The target is the error-prone repair protein UmuD from Reinekea forsetii.

Target sequence: MTTPKTGGIKGFESPGAEYTQSSLDLDSLLIEHPSATYFGLAQGDSLMGVGIFNGDLLIVSRALKPKQGDIIVANLNGEFVCKIFNIAQRTLEVTAANTKPHRIAEDDVFEIEGVVIRSVRLHKPLKETFSVRPG

Starting minibinder sequence: DDLALYAPEGNPHLFKIFVLEAYREVVRRLRLSPEQERRAERVRIEGLQRYGREAERIARERPVTRADAREAARRFAAELERALR

Folding the sequences together gives this model.
Amino acid sequence: MTTPKTGGIKGFESPGAEYTQSSLDLDSLLIEHPSATYFGLAQGDSLMGVGIFNGDLLIVSRALKPKQGDIIVANLNGEFVCKIFNIAQRTLEVTAANTKPHRIAEDDVFEIEGVVIRSVRLHKPLKETFSVRPG
Amino acid sequence: DDLALYAPEGNPHLFKIFVLEAYREVVRRLRLSPEQERRAERVRIEGLQRYGREAERIARERPVTRADAREAARRFAAELERALR
Repeated sequence: MTTPKTGGIKGFESPGAEYTQSSLDLDSLLIEHPSATYFGLAQGDSLMGVGIFNGDLLIVSRALKPKQGDIIVANLNGEFVCKIFNIAQRTLEVTAANTKPHRIAEDDVFEIEGVVIRSVRLHKPLKETFSVRPG
Repeated sequence: DDLALYAPEGNPHLFKIFVLEAYREVVRRLRLSPEQERRAERVRIEGLQRYGREAERIARERPVTRADAREAARRFAAELERALR
């Protein structure tokens, strides 16, 4: 009679045994191809409709070929952007109500810089490791 | 909706990240005219490609470092400022 089907957390092994033996290695859990993986910090709310919020850490892979509807990081005319890729219509889209899709023009310099494979919600800010300021 | 990027040591994408950051810093500092903006855009596009290739070349022989990327970004910034004069 106790079936907590909503609000629960599923899919984890017993974490207690793992913690007593070693540190948790999130790189192993989240990153398949480290030399092809980099990170972004999402800024703004334009992708809230796909569950990406301001301040989220994005895990981006260059090892994957984009598929229809993937969230990608792209170099568009020398600016790195994070958008939903509509391959069928050749548009870059967001979920924000006031933003029109961007049709990729023939004269755009457009290169896909990776596919967002995971996002990590950060309820407290990161410290110095992910500063975008160069030294 | 800027995207703040990070790559770990050894990842050749570091060069593009550092070059883009240097670009943003120069443009913010200089307050460009419309003609300078067009020139800066071309330099940015070409620089990302060139320094991206440099990073891949280095990576074939040794892991790239953040120091490598910083030096590439300094060279890029100097090139950009010269092109804007």

All structures and binding effects here are computed predictions that only experiments could confirm.

What does Y6H, in the binder's strand, do to the starting design?

Prediction: The modelled interface deteriorates. Binder Y6 shares a backbone hydrogen bond with target F39 and rests against target F39 and F130. The mutant cannot be placed reliably, perhaps because the smaller, more polar histidine covers those rings less well in this setting. The starting design remains the incumbent, the best so far and the basis of the next mutant.

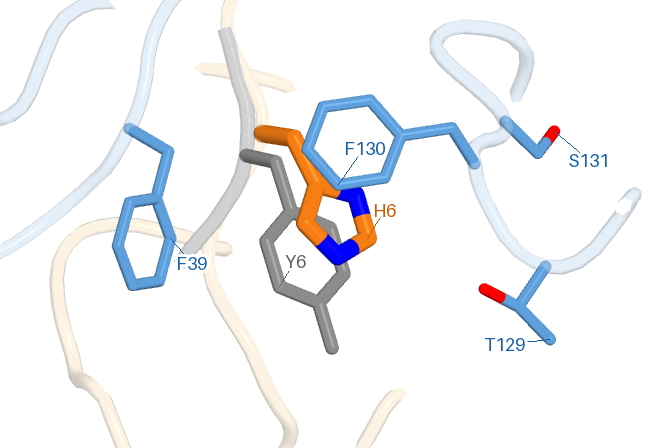
Y6H beside target F39 and F130, with the old side chain gray, the new one orange and target residues blue. Here and below, any dashes link polar atoms that lie close in one sampled model; only those that persist from model to model count as bonds in the text.

How does E21M/R24S, in the binder's first helix, compare with the incumbent?

Prediction: This pair makes the modelled interface deteriorate and is dropped. Binder E21 only grazes target V132, R133 and P134, and binder R24 has no consistent partner. Such sparse contacts do not explain why the mutant lacks a dependable binding position.

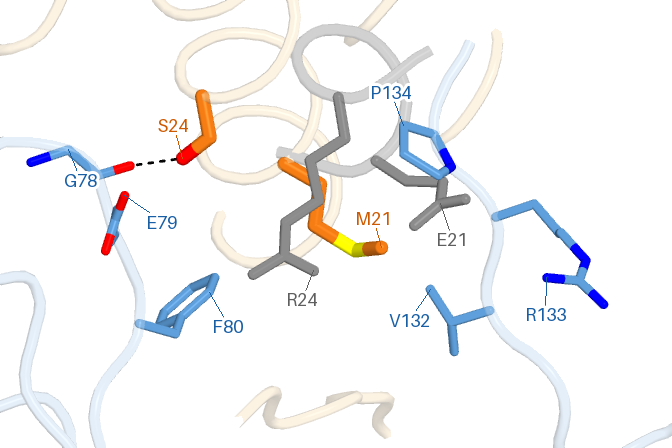
E21M/R24S with target G78 to F80 and V132 to P134.

What about R24M on its own?

Prediction: Again the modelled interface deteriorates, with no trustworthy placement, so binder R24 stays. It has no lasting target contact to lose. Both mutants that replace it fare worse, which might reflect a role in the binder's own fold or overall charge.

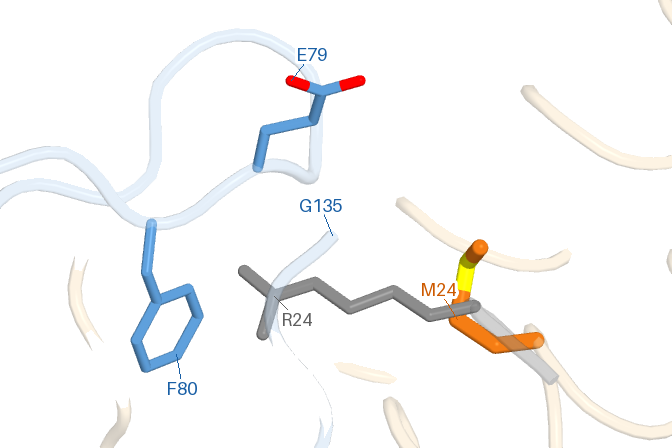
R24M with target E79, F80 and G135.

What follows from L5P/Y23M, which edits the binder's strand and first helix?

Prediction: The modelled interface deteriorates, and neither edit is kept. Binder L5 lies against target Y38 and F80, whereas binder Y23 makes no regular contact. The mutant finds no convincing position. Proline lacks a backbone NH and tends to distort strands, making it the likelier cause, though the edits are not tested separately.

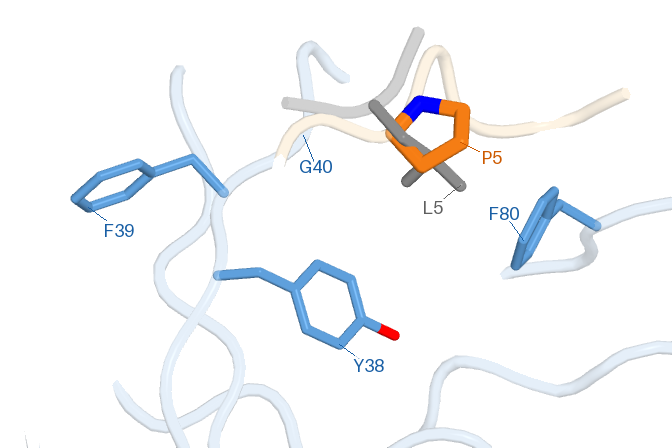
L5P near target Y38, F39, G40 and F80.

Does A4F, placing an aromatic ring on the binder's strand, make a difference?

Prediction: The modelled interface is essentially unchanged, and the incumbent stands. Either residue forms the backbone hydrogen bond with target L41. Phenylalanine adds contact with target Q43, but the salt bridge from binder R44 to target E79 disappears, so gain and loss may cancel.

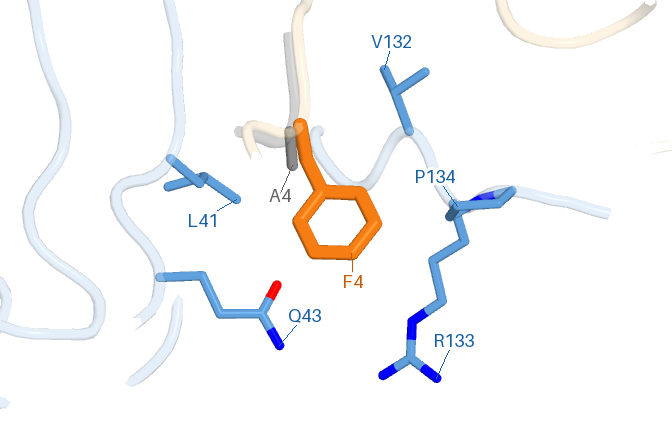
A4F beside target L41 and Q43.

How does the design respond to K16A in its first helix?

Prediction: Its modelled interface deteriorates, so lysine stays. Binder K16 leans on target F80 and forms a salt bridge with target E113. Alanine offers neither the reach nor the charge, which probably accounts for the mutant's uncertain placement.

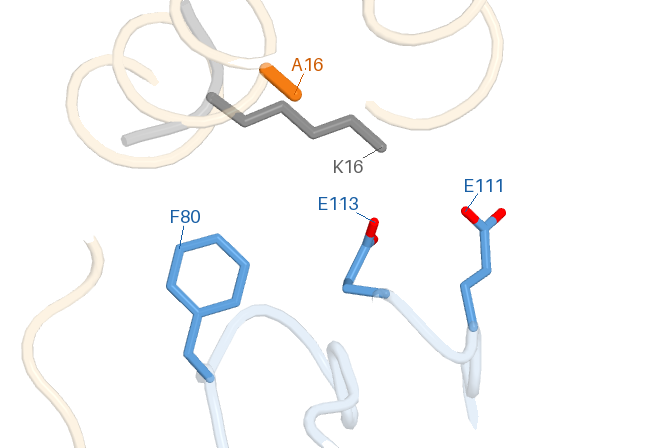
K16A with target F80, E111 and E113.

What is the effect of L48G, in the binder's second helix?

Prediction: With glycine the modelled interface deteriorates, and the edit is discarded. Binder L48 covers target G78, while the mutant has no reliable bound arrangement. Removing the side chain presumably gives up that contact and may also loosen the helix.

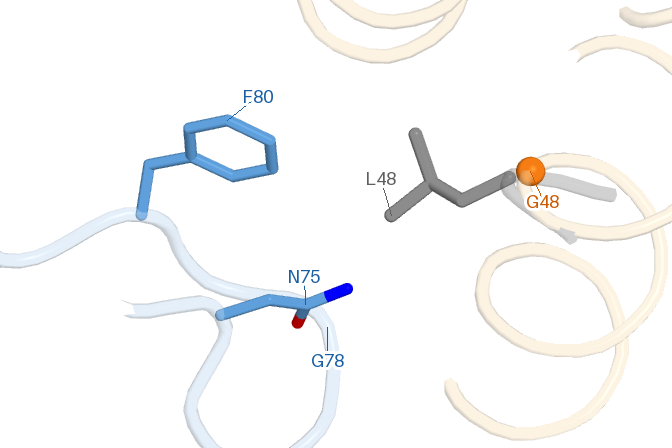
L48G, overlaid on the earlier design's pose, with target N75, G78 and F80.

How does P12M/R44I, one edit in each of two binder helices, fare?

Prediction: The modelled interface deteriorates, leaving the incumbent in place. Binder P12 merely brushes target S35. Binder R44, however, hydrogen-bonds to the backbone of target N77 and G78, lies along G78 and E79, and pairs with the charge of E79. Isoleucine cannot supply those polar interactions, a plausible reason the mutant has no settled position, although P12M may contribute.

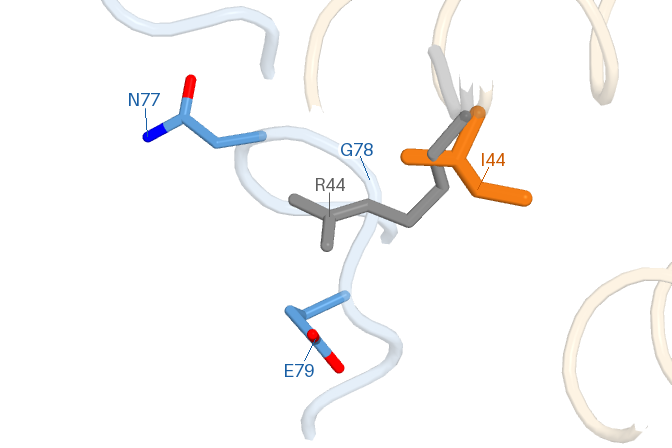
R44I, superimposed on the earlier design's pose, with target N77, G78 and E79.

What happens with L48F in the binder's second helix?

Prediction: The modelled interface improves, and this mutant becomes the incumbent. Leucine contacts only target G78, whereas phenylalanine also reaches target N75 and F80. A glycine leaves backbone exposed, and a flat ring plausibly covers that surface while meeting the aromatic neighbour.

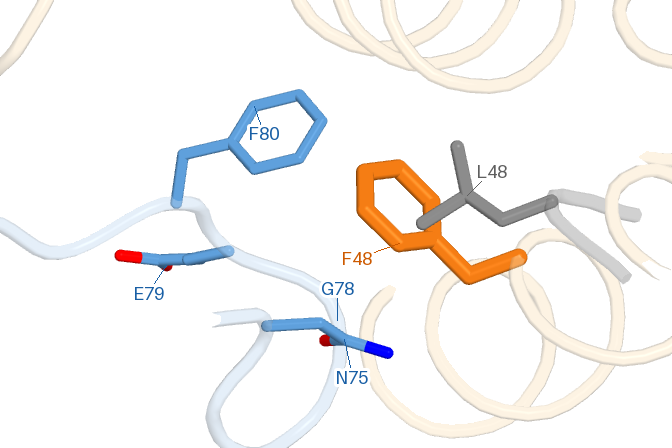
L48F with target N75, G78, E79 and F80.

Where does A7W/N11S/Q49N, spanning a binder loop and the second helix, leave the design?

Prediction: Its modelled interface deteriorates, and all three edits are dropped. In the incumbent, binder A7 skims target Y38, binder N11 lightly touches target T37, Y38 and R62, and binder Q49 sits against target V109. The mutant cannot be positioned with confidence. Tryptophan might crowd the loop, or the shorter side chains might lose contact, but no single cause is isolated.

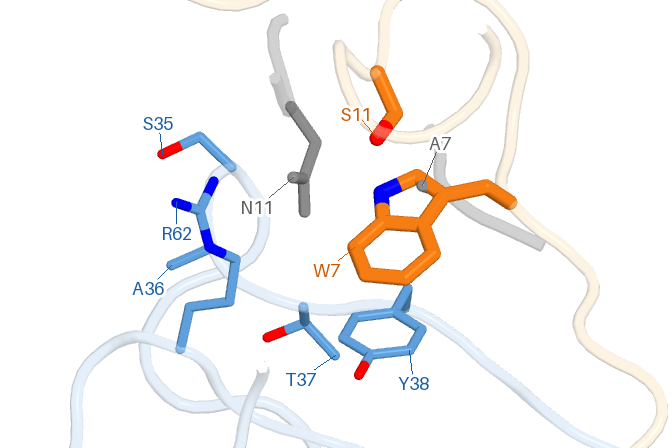
A7W/N11S near target S35 to Y38 and R62.

What comes of Y6H/H13I/E21R, in the binder's strand and first helix?

Prediction: The modelled interface improves greatly, and all three edits enter the incumbent. Binder H13 had hydrogen bonds to target R62 and E113. I13 gives these up, keeps contact with target Y38 and E113, and adds target F80. Binder H6 retains the backbone bond to target F39 and touches target F130, where the incumbent's tyrosine touched V132. Binder E21 lay against target P134, while R21 only grazes target S131.

A hydrophobic side chain between two aromatic rings is an appealing explanation, especially as Y6H alone was unfavorable earlier. Still, the gain can be assigned only to the combination.

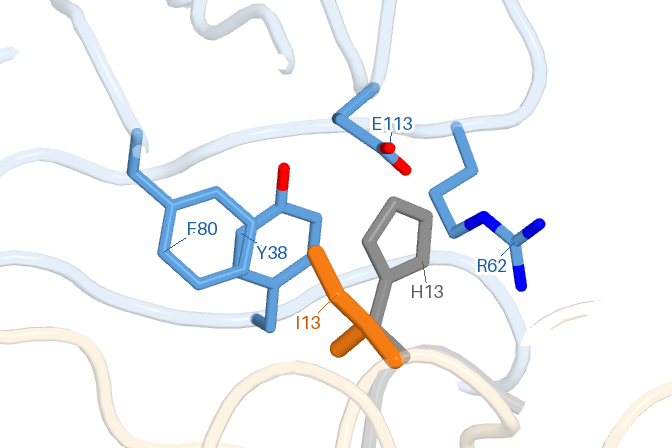
H13I among target Y38, R62, F80 and E113.

How does A4E, adding a negative charge to the binder's strand, turn out?

Prediction: Here the modelled interface improves, and E4 is carried forward. The backbone hydrogen bond with target L41 persists, and the longer side chain now rests against that residue too. The added contact may help. No salt bridge appears, so any role for the charge is unclear.

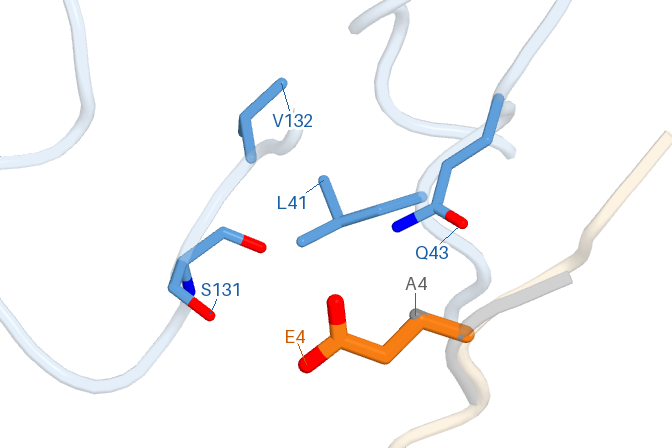
A4E with target L41, Q43, S131 and V132.

What does K16E do in the binder's first helix?

Prediction: The modelled interface deteriorates sharply, and the incumbent keeps K16. That lysine forms salt bridges with target E111 and E113. Glutamate still touches target F80 but brings a negative charge close to both acids. Attraction probably turns to repulsion, and together with K16A this argues for a positive charge here.

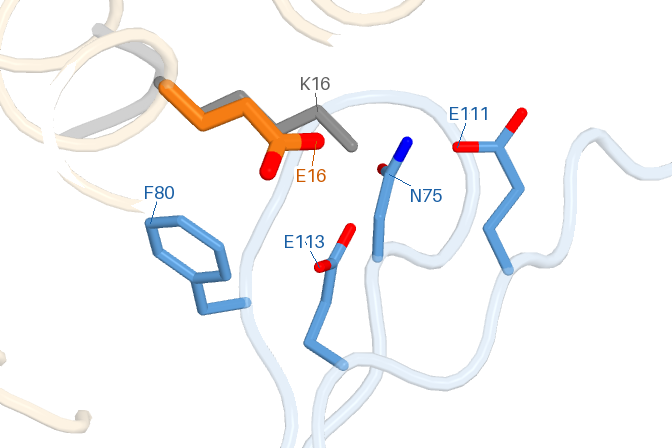
K16E facing target F80, E111 and E113.

Do the conservative edits L3V/R21K, in the binder's strand and first helix, change anything?

Prediction: Yes, the modelled interface improves, giving a new incumbent. Binder L3 contacts target V73 and C82, whereas V3 meets target G40, F80, V81 and C82. Binder D2 gains contact with target V81 and C82, including a hydrogen bond to the C82 backbone, although binder E4 stops leaning on target L41. Neither residue at binder position 21 holds a lasting contact. Valine, which suits strands, may seat this segment better, but its effect is not isolated.

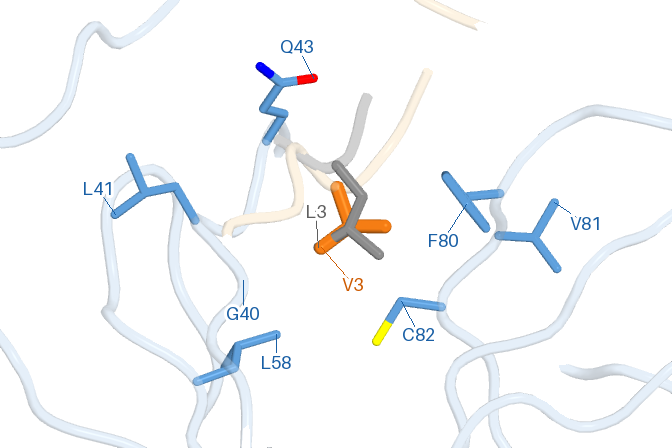
L3V among target G40, F80, V81 and C82.

What is the result of A7S, in the loop after the binder's strand?

Prediction: The modelled interface holds about level, so A7 is retained. Alanine sits against target Y38, while serine only brushes target Y38 and V132. New contacts from binder H6 to target V132 and from binder P8 to target F39 may compensate.

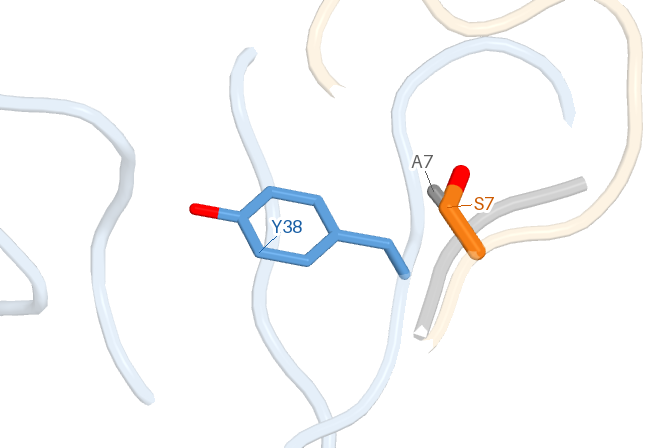
A7S next to target Y38.

How does E4D/R44A, in the binder's strand and second helix, compare?

Prediction: The modelled interface deteriorates markedly, and the pair is rejected. Binder D4 preserves the backbone bond with target L41, but A44 loses all of arginine's interactions with target N77, G78 and E79. Elsewhere, binder A7, P12 and I13 lose contact with target Y38, R62 and F80 respectively, while binder I13 picks up target R62 and binder L20 picks up target G78. Losing arginine is the likelier cause, consistent with P12M/R44I, though neither mutant edits it alone.

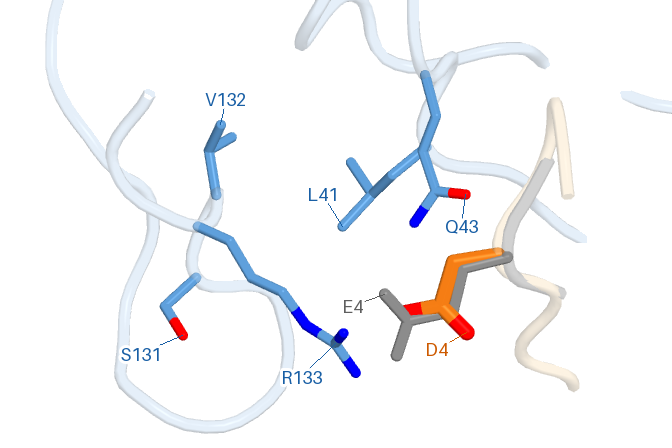
E4D with target L41, Q43 and S131 to R133.

And if the binder's strand carries E4R instead?

Prediction: The modelled interface deteriorates, so glutamate remains. The backbone bond to target L41 survives, but binder H6 loses its contact with that leucine. Arginine may disturb the neighbouring packing or be less welcome near target R133, although no direct repulsion is seen.

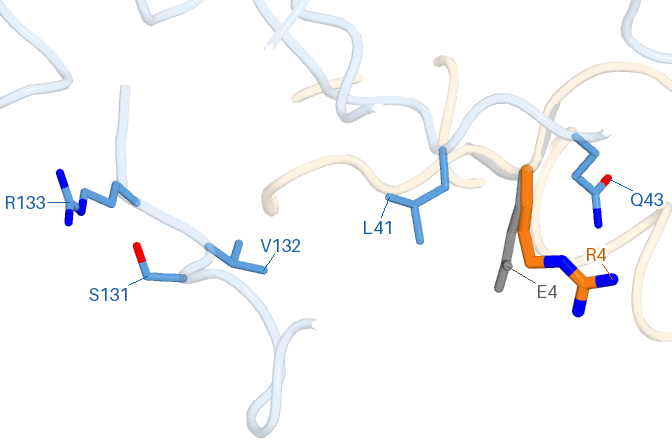
E4R near target L41, Q43 and R133.

Does I17L, swapping isomers in the binder's first helix, matter?

Prediction: It does: the modelled interface deteriorates, and I17 is kept. Both side chains contact target F80, so the contacts do not explain the difference. Their different branching might alter the fit against the ring or within the binder.

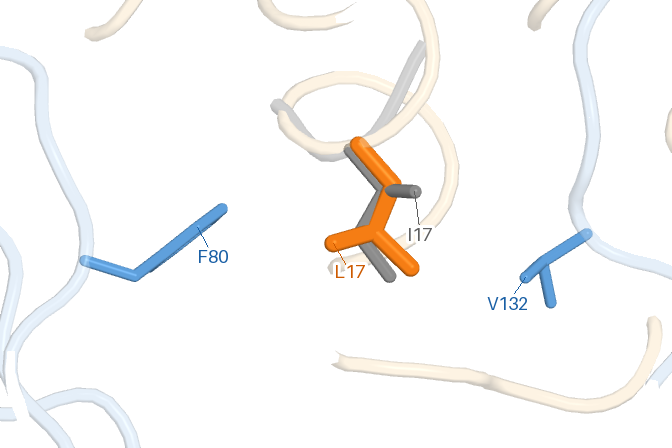
I17L with target F80 and V132.

What happens when F48L restores the original residue in the binder's second helix?

Prediction: The modelled interface stays much the same, and the incumbent keeps F48. Leucine touches target G78 but gives up target N75 and F80. Binder R44 also loses its packing against target E79, and binder D1 comes near that like-charged residue. These changes do not explain the even result. The ring's earlier advantage may matter less after the intervening edits.

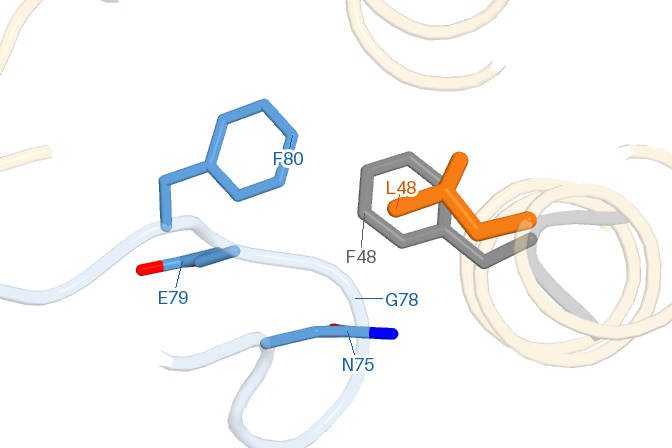
F48L beside target N75, G78, E79 and F80.

The best design overall is the incumbent established by L3V/R21K. Relative to the start it carries L3V/A4E/Y6H/H13I/E21K/L48F, and its modelled interface is greatly improved and confidently predicted.

Final sequence: DDVELHAPEGNPILFKIFVLKAYREVVRRLRLSPEQERRAERVRIEGFQRYGREAERIARERPVTRADAREAARRFAAELERALR

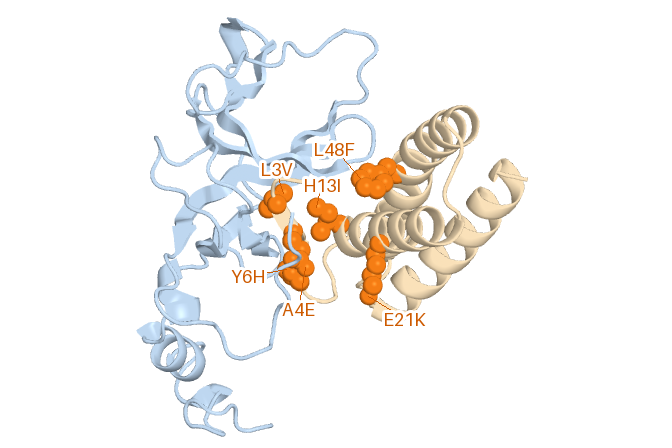
The whole final complex, with the target pale blue, the binder pale orange and side chains that differ from the start as orange spheres.

Against UmuD, the predictions favor a binder strand that pairs with the target's backbone, joining binder positions 2, 4 and 6 to target Q43, L41 and F39. They also favor hydrophobic side chains around target F80, supplied by binder V3, L5, I13, I17, L20 and F48, with L5 and I13 also covering target Y38. Binder position 17 prefers isoleucine to leucine, while position 48 accepts phenylalanine or leucine in the final setting. Glutamate does best of the residues tried at binder position 4, for uncertain reasons.

Around this patch, the predictions favor long, positive side chains: binder K16 for target E111 and E113, and probably binder R44 for target E79 and the adjacent loop backbone. They disfavor removing or reversing the charge at binder position 16, and placing glycine at 48, arginine at 4 or methionine at 24. On the less direct evidence of combined edits, proline in the strand and loss of binder R44 are also best avoided.